# A nanobody against a LysR family regulator from Slackia

The surface this nanobody covers combines a helix end and its adjoining loop, a stretch of strand, and the face of another helix. It belongs to a LysR family transcriptional regulator from Slackia, of which the sequence below may be one domain.

Target: MNTEHLRYFITTVETSSYAEAARILFITPEGVSKAIKTLEKDYGVPLFEKDGRNIRPTQNGLCFYRKAKQLADGLIDMREWSKNVKQGIRQDE

Starting nanobody: QVQLQESGGGLVQAGGSLKLSCTASGLTDSILILGWFRQIARKKREFVASINVLNGRTNYLDSVKGRFIISRDDAKNTLYLQMNSLKPEDTAVYYCAAGEFLNGWDDPSNYKYWGQGTQVTVSS

Co-folded model of the target and the binder:
């Protein structure tokens, strides 16, 4: 699993726009779209649908978002824990 | 079925405060944005404030920014609008709304569900 593709997906759900997600992530809208299509292919489910000129997550896309958000938050927690250990910061509070 | 009901409106003197509540039932996972709009007679509904359900990001009408605070309590399925430093031009019917799109958060046509409204009257 590519954690960058999960981050691209999370940002796209939260903005409902390939262009806005690309701006936040400092990549192209095509790069965002490609990462999302890769995830859809790997998991065999559509994650977004068109609504006119806009996109929105499908029902499965919202379910996948909740799972992806939990994983992403867990990875952030692990990184913050390791930084605190390296710096000698105590977790006693 | 999605149902929205506003409460907390009333008469208040200029400079005063009110807190509006909107109790929501039947919200589905497809609802991505909650908002407050207001309407003066024979005018279009005006955007006041919105909150992104997924990340909590808020947007405000420029003229209320710094005076009004949108917030929500997920446990109670309730949306709030704290209105401070009220002015006579804030007099309107205030509506709670729910939508399925994050784009166009200030456009009432992008909101699918609406409450019946609560009157706020600010006297000078």
């Amino acid at each position: 699993m590519n954690t960058e593709h999960l981050r691209y997906f999370i940002t796209t759900v939260e903005t409902s726009s390939y262009a806005e997600a690309a701006r936040i992530l400092f990549i192209t809208p095509e790069g965002v779209s490609k990462a999302i299509k890769t995830l859809e292919k790997d998991y065999g489910v559509p994650l977004f649908e068109k609504d006119g000129r806009n996109i929105r997550p499908t029902q499965n896309g919202l379910c996948f978002y909740r799972k992806a958000k939990q994983l992403a938050d867990g990875l952030i927690d692990m990184r913050e824990w390791s930084k605190n250990v390296k710096q000698g910061i105590r977790q006693d509070e | 079925q999605v149902q929205l009901q506003e409460s907390g409106g009333g008469l208040v003197q200029a400079g005063g405060s009110l807190k509006l509540s909107c109790t929501a039932s039947g919200l589905t996972d497809s609802i991505l944005i909650l908002g407050w709009f207001r309407q003066i007679a024979r005018k279009k509904r005006e955007f006041v404030a919105s909150i992104n359900v997924l990340n909590g990001r808020t947007n405000y009408l420029d003229s209320v920014k710094g005076r009004f605070i949108i917030s929500r309590d997920d446990a109670k399925n309730t949306l709030y609008l704290q209105m401070n430093s009220l002015k006579p031009e804030d007099t309107a019917v205030y509506y709670c709304a729910a939508g399925e799109f994050l784009n166009g958060w200030d456009d009432p046509s992008n909101y699918k569900y609406w409450g019946q409204g609560t009157q706020v009257t600010v006297s000078s």

All structures and outcomes here are model predictions, and experiments might show otherwise. Numbering runs sequentially along each chain, without an antibody scheme.

Initially, the binder's CDR1 loop meets target Pro57 and Arg66, while CDR2 covers target Val13, Glu14 and Tyr65. CDR3 spans target Glu14 to Ser16 and the strand residues Asp51 and Arg56. Each step mutates the binder and compares it with the parent, the best design so far.

## The helix end and the strand

Step 1 changes leucine 102 to arginine in CDR3, and the variant likely ranks far below the parent as a binder. The leucine rests against target Glu14 and Thr15; with arginine, no reliable bound structure emerges. A positive charge might seem suited to Glu14, but the long side chain may not fit.

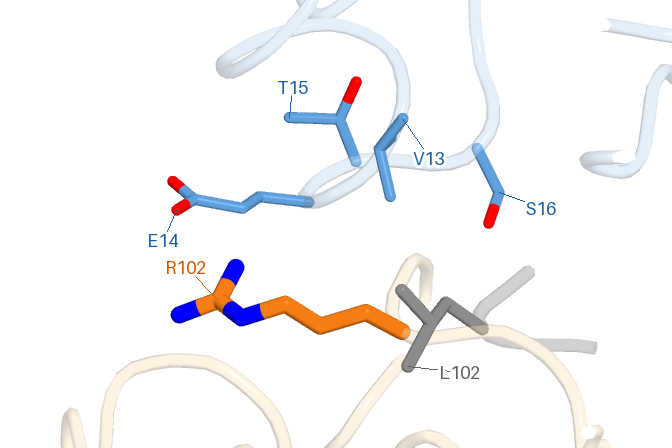
Leucine 102 to arginine near target Glu14 and Thr15, with the old side chain gray, the new one orange and target residues blue. Here and below, any dashes link polar atoms that lie close in one sampled model; the text goes by what most predictions agree on, which may be fewer bonds.

Step 2 changes serine 30 to arginine and phenylalanine 101 to tyrosine, and predicted affinity rises. In CDR1, the serine only grazes target Leu62. Arginine forms a salt bridge with target Glu49 and, despite their like charges, lies against target Arg56 with a backbone hydrogen bond. Tyrosine keeps the ring's contacts with target Asp51 and Arg56, extends them to Asn54 and Ile55, and hydrogen-bonds to Asp51. Binder Glu100 gains a backbone hydrogen bond to target Arg56, while binder Asp29 loses its salt bridge to target Arg66. Either mutation could drive the gain, and both carry forward.

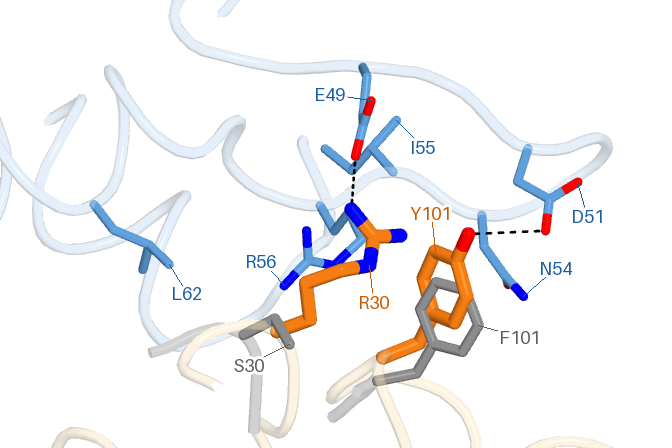
Serine 30 to arginine and phenylalanine 101 to tyrosine, with target Glu49, Asp51 and Arg56.

Step 3, tyrosine 101 to glutamate with leucine 102 to lysine, gives a large predicted loss of affinity. The model cannot place this binder reliably. Glutamate removes the ring and could repel target Asp51, while lysine may crowd target Glu14; their effects cannot be separated.

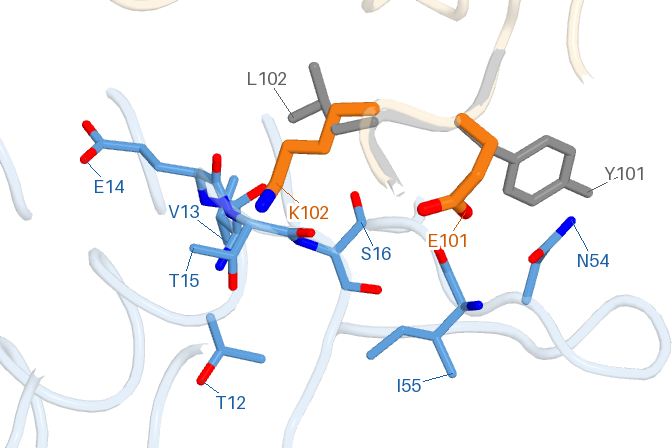
Tyrosine 101 to glutamate and leucine 102 to lysine, laid onto the parent's pose near target Glu14, Asn54 and Ile55.

With leucine 32 to methionine in step 4, the binder likely ranks below the parent. This CDR1 leucine touches target Arg56 and Pro57, whereas methionine reaches only Pro57. The branched side chain may fill the space better than a flexible one.

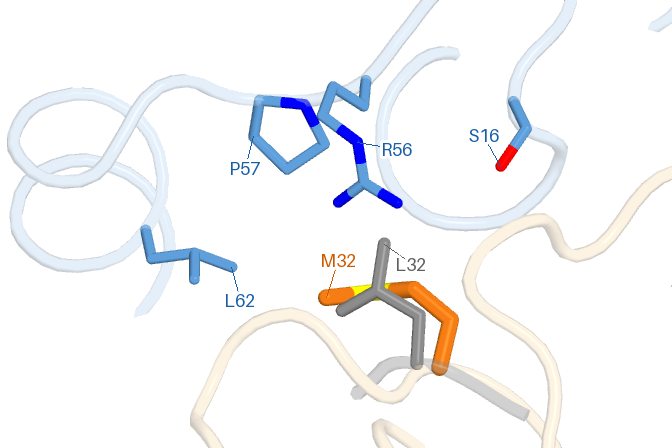
Leucine 32 to methionine beside target Arg56 and Pro57.

## The helical face and its neighboring loop

Step 5 changes leucine 54 to tyrosine in CDR2, and predicted affinity falls sharply. Leucine makes hydrophobic contact with target Val13 and Tyr65, while the variant has no dependable docking arrangement. The rigid ring may be awkward to accommodate between the helices.

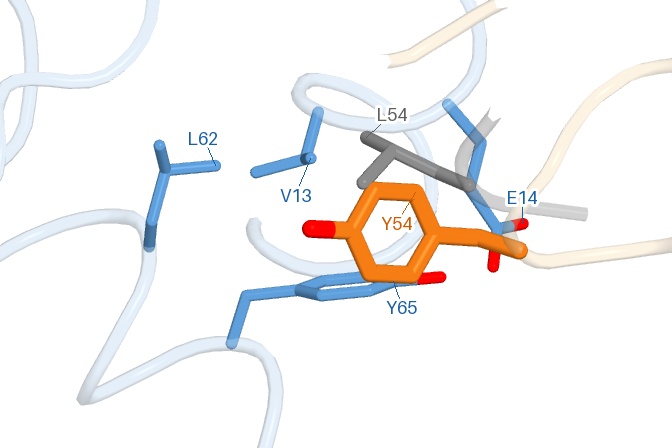
Leucine 54 to tyrosine near target Val13 and Tyr65.

Step 6, leucine 102 to alanine, gives a predicted gain in affinity. Leucine's contact with target Glu14 gives way to alanine's with Thr15, plus a backbone hydrogen bond to Ser16. Binder Tyr101 and Asn103 both settle against target Ser16, and Asn103 bonds backbone to backbone with target Thr15. A smaller side chain probably lets CDR3 approach more closely, outweighing the contacts lost by binder Leu32 with target Pro57 and by Asn103 with target Asn54. Alanine is kept.

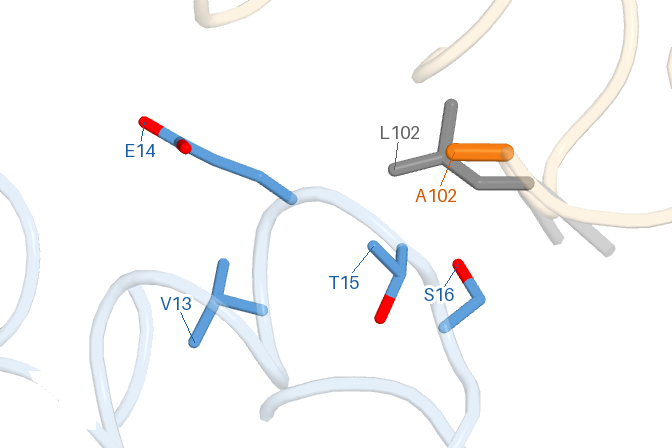
Leucine 102 to alanine beside target Glu14, Thr15 and Ser16.

## The edges of the interface

With glycine 104 to glutamate and asparagine 110 to arginine in step 7, the binder likely ranks above the parent. Neither original CDR3 residue touches the target consistently, nor does the glutamate. Arginine, with its longer reach, hydrogen-bonds to target Asn54, although binder Tyr101 loses packing against target Asp51. The new bond is a plausible cause, but the glutamate could act indirectly. Both mutations join the parent.

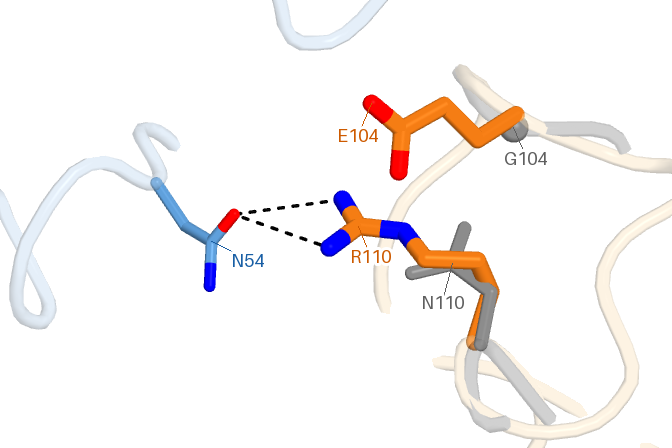
Glycine 104 to glutamate and asparagine 110 to arginine, with target Asn54.

Step 8 changes aspartate 29 to arginine and arginine 110 to histidine, and predicted affinity drops steeply. Aspartate lies against target Leu62; its replacement brings positive charge near target Arg66. The shorter histidine only brushes target Asn54, without the hydrogen bond. Binder Arg30 and Glu100 also lose their backbone bonds to target Arg56, though Glu100 gains a salt bridge there. Both mutations may contribute.

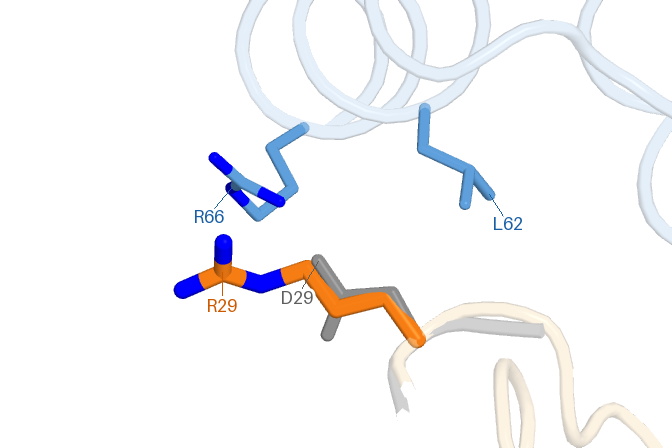
Aspartate 29 to arginine near target Leu62 and Arg66.

## Around target Glu14

Step 9, leucine 54 to tyrosine on the current parent, gives a predicted loss of affinity. The ring keeps contact with target Val13 and Tyr65 but exchanges Glu14 for Leu62. Binder Arg30 and Glu100 lose their backbone bonds to target Arg56, suggesting that the ring shifts the whole binder. New salt bridges from binder Asp29 and Glu100 apparently do not compensate.

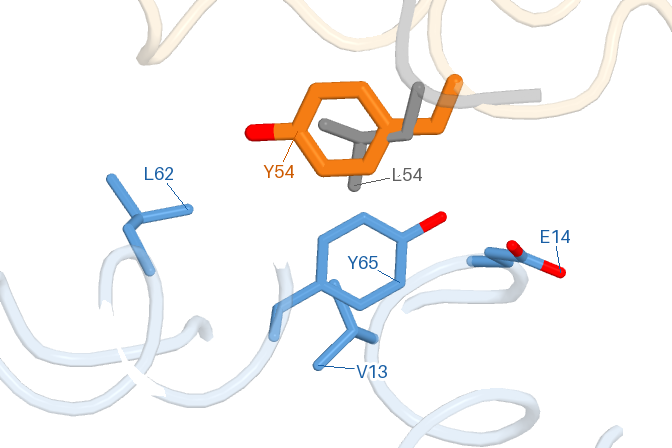
Leucine 54 to tyrosine among target Val13, Glu14, Leu62 and Tyr65.

With asparagine 55 to aspartate and alanine 102 to leucine in step 10, the binder likely ranks far below the parent. The CDR2 asparagine hydrogen-bonds to target Glu14, whereas aspartate confronts it with another negative charge. Leucine retains the backbone bond to target Ser16 but leans on Glu14 instead of Thr15. Repulsion and restored bulk may both count.

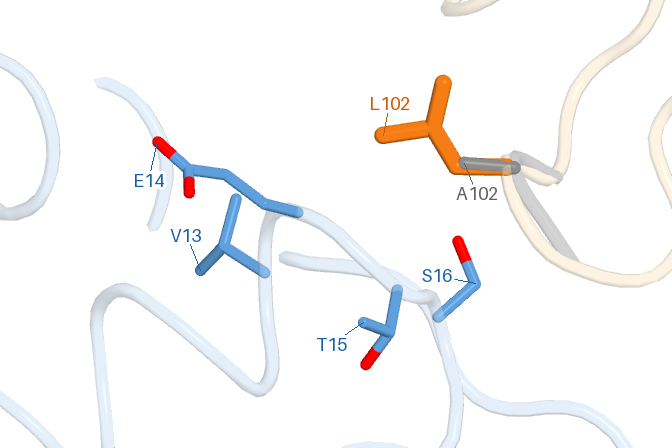
Alanine 102 to leucine near target Glu14, Thr15 and Ser16.

Step 11 changes asparagine 55 to serine, and predicted affinity stays about where it was. Serine touches target Glu14 without the hydrogen bond, and binder Leu54 loses contact with target Val13 and Glu14. That bond therefore seems dispensable when the replacement is small and neutral. The parent keeps asparagine.

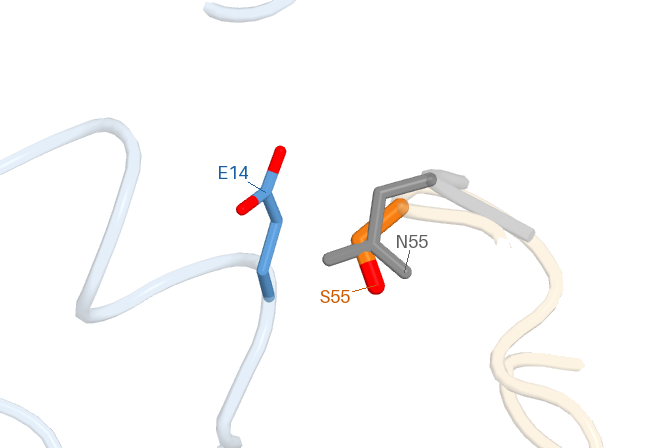
Asparagine 55 to serine beside target Glu14.

## From CDR1 across to the helix end

Step 12, aspartate 29 to tryptophan, leaves predicted affinity roughly level. The large ring extends the contact with target Leu62 to Thr58 and Gln59. Covering more surface brings no evident benefit here, and aspartate stays.

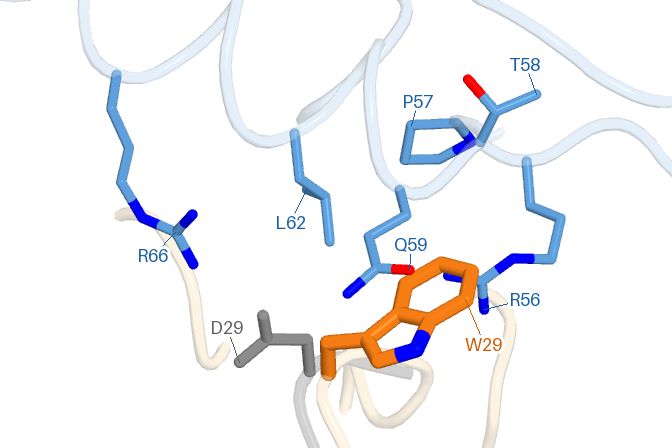
Aspartate 29 to tryptophan near target Thr58, Gln59 and Leu62.

With arginine 30 to aspartate in step 13, the binder likely ranks below the parent. Aspartate only skims target Leu62, giving up the salt bridge to Glu49 and the packing and backbone bond at Arg56. This supports a role for the arginine's length and positive charge.

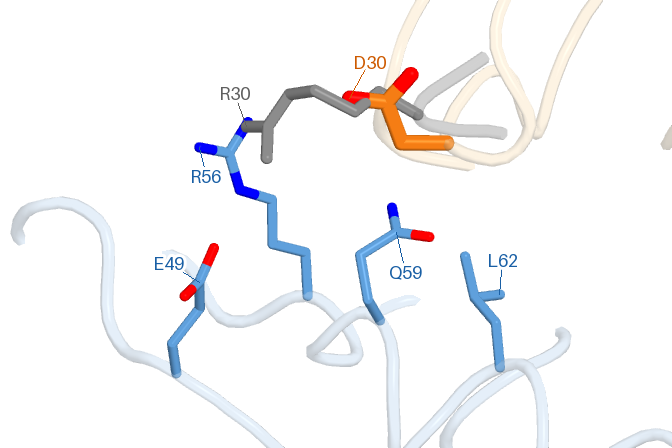
Arginine 30 to aspartate, with target Glu49, Arg56 and Leu62.

Step 14 changes alanine 102 to histidine, and predicted affinity falls markedly. The backbone bond to target Ser16 survives, but packing against Thr15 disappears, as does binder Asn103's contact with target Ser17. Like the other larger residues tried here, histidine probably keeps CDR3 from sitting closely.

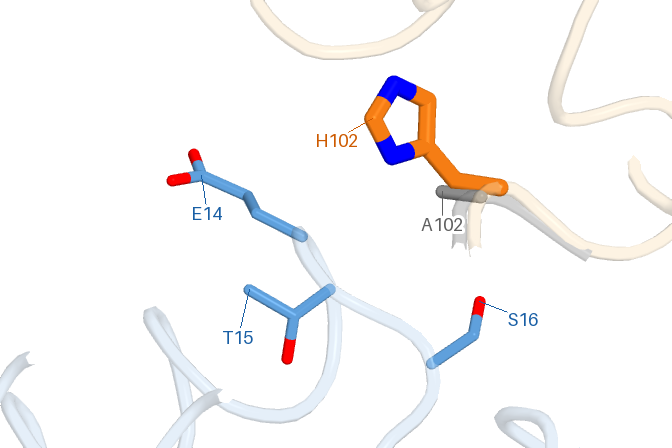
Alanine 102 to histidine near target Thr15 and Ser16.

Step 15, aspartate 29 to histidine with leucine 54 to tyrosine, gives a large predicted loss of affinity. Histidine leaves target Leu62 and merely grazes Arg66. Tyrosine again trades target Glu14 for Leu62, and the backbone bonds to target Arg56 are lost. Since tyrosine alone costs less on this parent, histidine probably adds to the penalty.

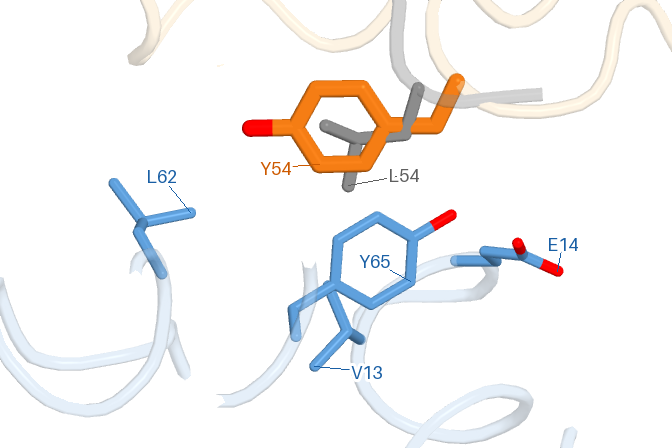
Leucine 54 to tyrosine, with target Val13, Leu62 and Tyr65.

With aspartate 29 to leucine in step 16, the binder likely ranks below the parent. Although hydrophobic, leucine makes less contact with target Leu62 than aspartate does. Removing negative charge near target Arg66 might matter, but tryptophan is tolerated, so the contacts do not fully explain the result.

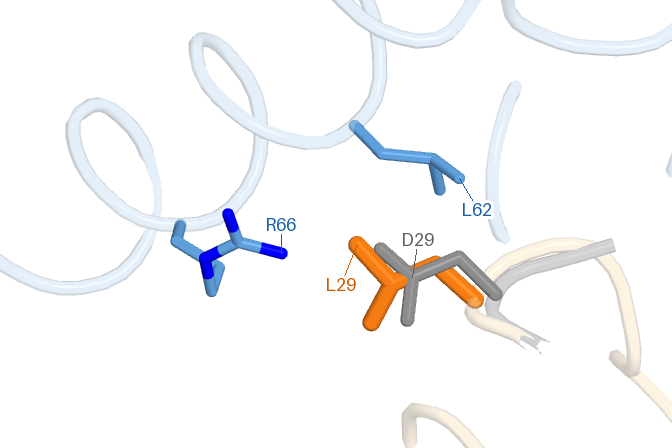
Aspartate 29 to leucine near target Leu62 and Arg66.

## The polar contacts of CDR3 and the packing of CDR2

Step 17 changes glutamate 100 to leucine and asparagine 103 to leucine, and predicted affinity falls sharply. In the parent, glutamate makes a backbone bond with target Arg56, while asparagine bonds with Thr15 and rests on Ser16 and Ser17. The variant yields no trustworthy complex. Hydrophobic side chains may suit these polar surroundings poorly, though neither mutation is tested alone.

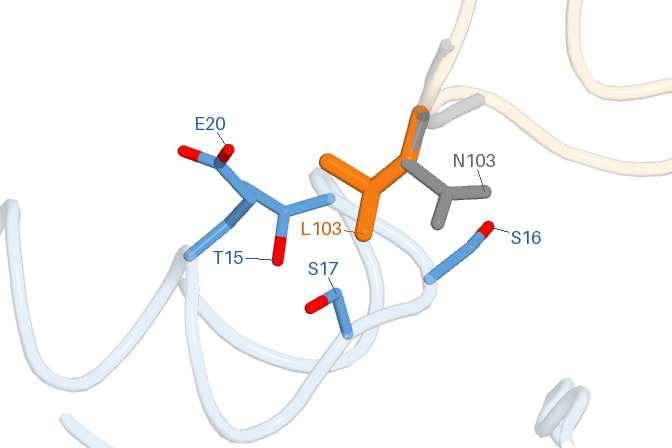
Asparagine 103 to leucine, laid onto the parent's pose near target Thr15, Ser16 and Ser17.

Step 18, leucine 54 to valine with asparagine 55 to serine, gives a predicted loss of affinity. Valine touches target Glu14 and Tyr65 but misses Val13, and serine lacks the hydrogen bond to Glu14. Serine alone is tolerated, which points to the shorter valine. However, serine alone also costs the Val13 contact, so that loss is an incomplete explanation.

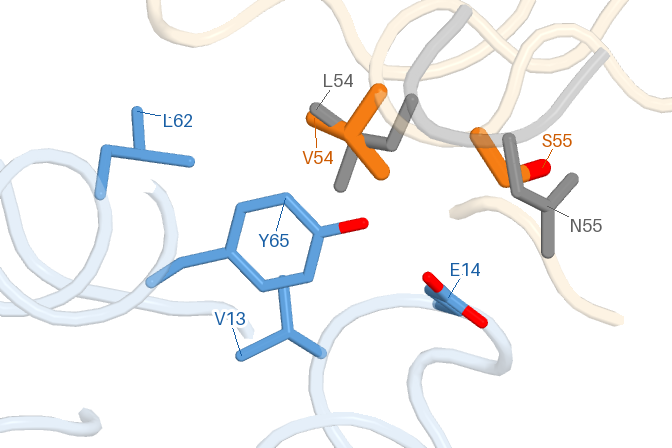
Leucine 54 to valine and asparagine 55 to serine, with target Val13, Glu14 and Tyr65.

With glutamate 100 to glutamine and tyrosine 101 to alanine in step 19, the binder likely ranks far below the parent. Glutamine still hydrogen-bonds to target Arg56 and lies against it. Alanine scarcely reaches the surface the ring covers and loses the bond to target Asp51. Binder Arg30 slips off target Arg56, and binder Arg110 releases target Asn54. The missing ring is a plausible cause, though the lost charge may contribute.

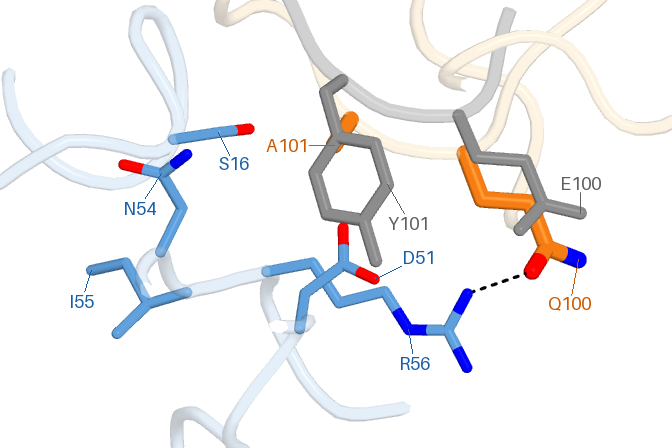
Glutamate 100 to glutamine and tyrosine 101 to alanine, with target Asp51, Asn54 and Arg56.

## What the target wants from a binder

The best design is the parent formed in step 7, carrying Arg30, Tyr101, Ala102, Glu104 and Arg110. Its interface is modelled with confidence, and it is predicted to bind far better than the starting nanobody.

Final nanobody: QVQLQESGGGLVQAGGSLKLSCTASGLTDRILILGWFRQIARKKREFVASINVLNGRTNYLDSVKGRFIISRDDAKNTLYLQMNSLKPEDTAVYYCAAGEYANEWDDPSRYKYWGQGTQVTVSS

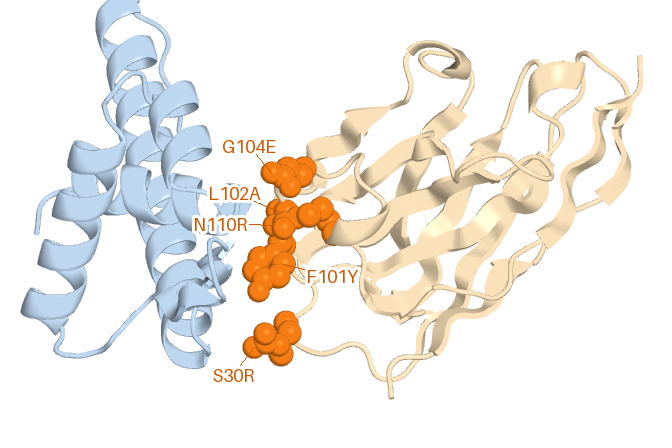
The final complex, with the target pale blue, the binder pale orange and side chains that differ from the start as orange spheres.

Along the target's strand, the predictions favor binder Arg30 reaching Glu49 and Arg56, an aromatic hydrogen-bond donor at binder position 101 beside Asp51, and binder Glu100 at Arg56. Binder Arg110 reaches target Asn54, though its benefit is seen only together with Glu104.

At the helix end, they favor a small residue at binder position 102, with polar Asn103 close to target Thr15 through Ser17. Binder position 54 does best with leucine against target Val13 and Tyr65. Beside target Glu14, binder Asn52 bonds to the backbone, and position 55 accepts neutral asparagine or serine. Binder position 29 accepts aspartate or tryptophan.

The predictions argue against bulk at binder position 102, tyrosine or valine at 54, aspartate at 30, methionine at 32 and leucine at 29. On evidence from paired mutations only, they also discourage removing the ring at 101, making 100 and 103 hydrophobic, and placing like charges beside target Glu14 or Arg66.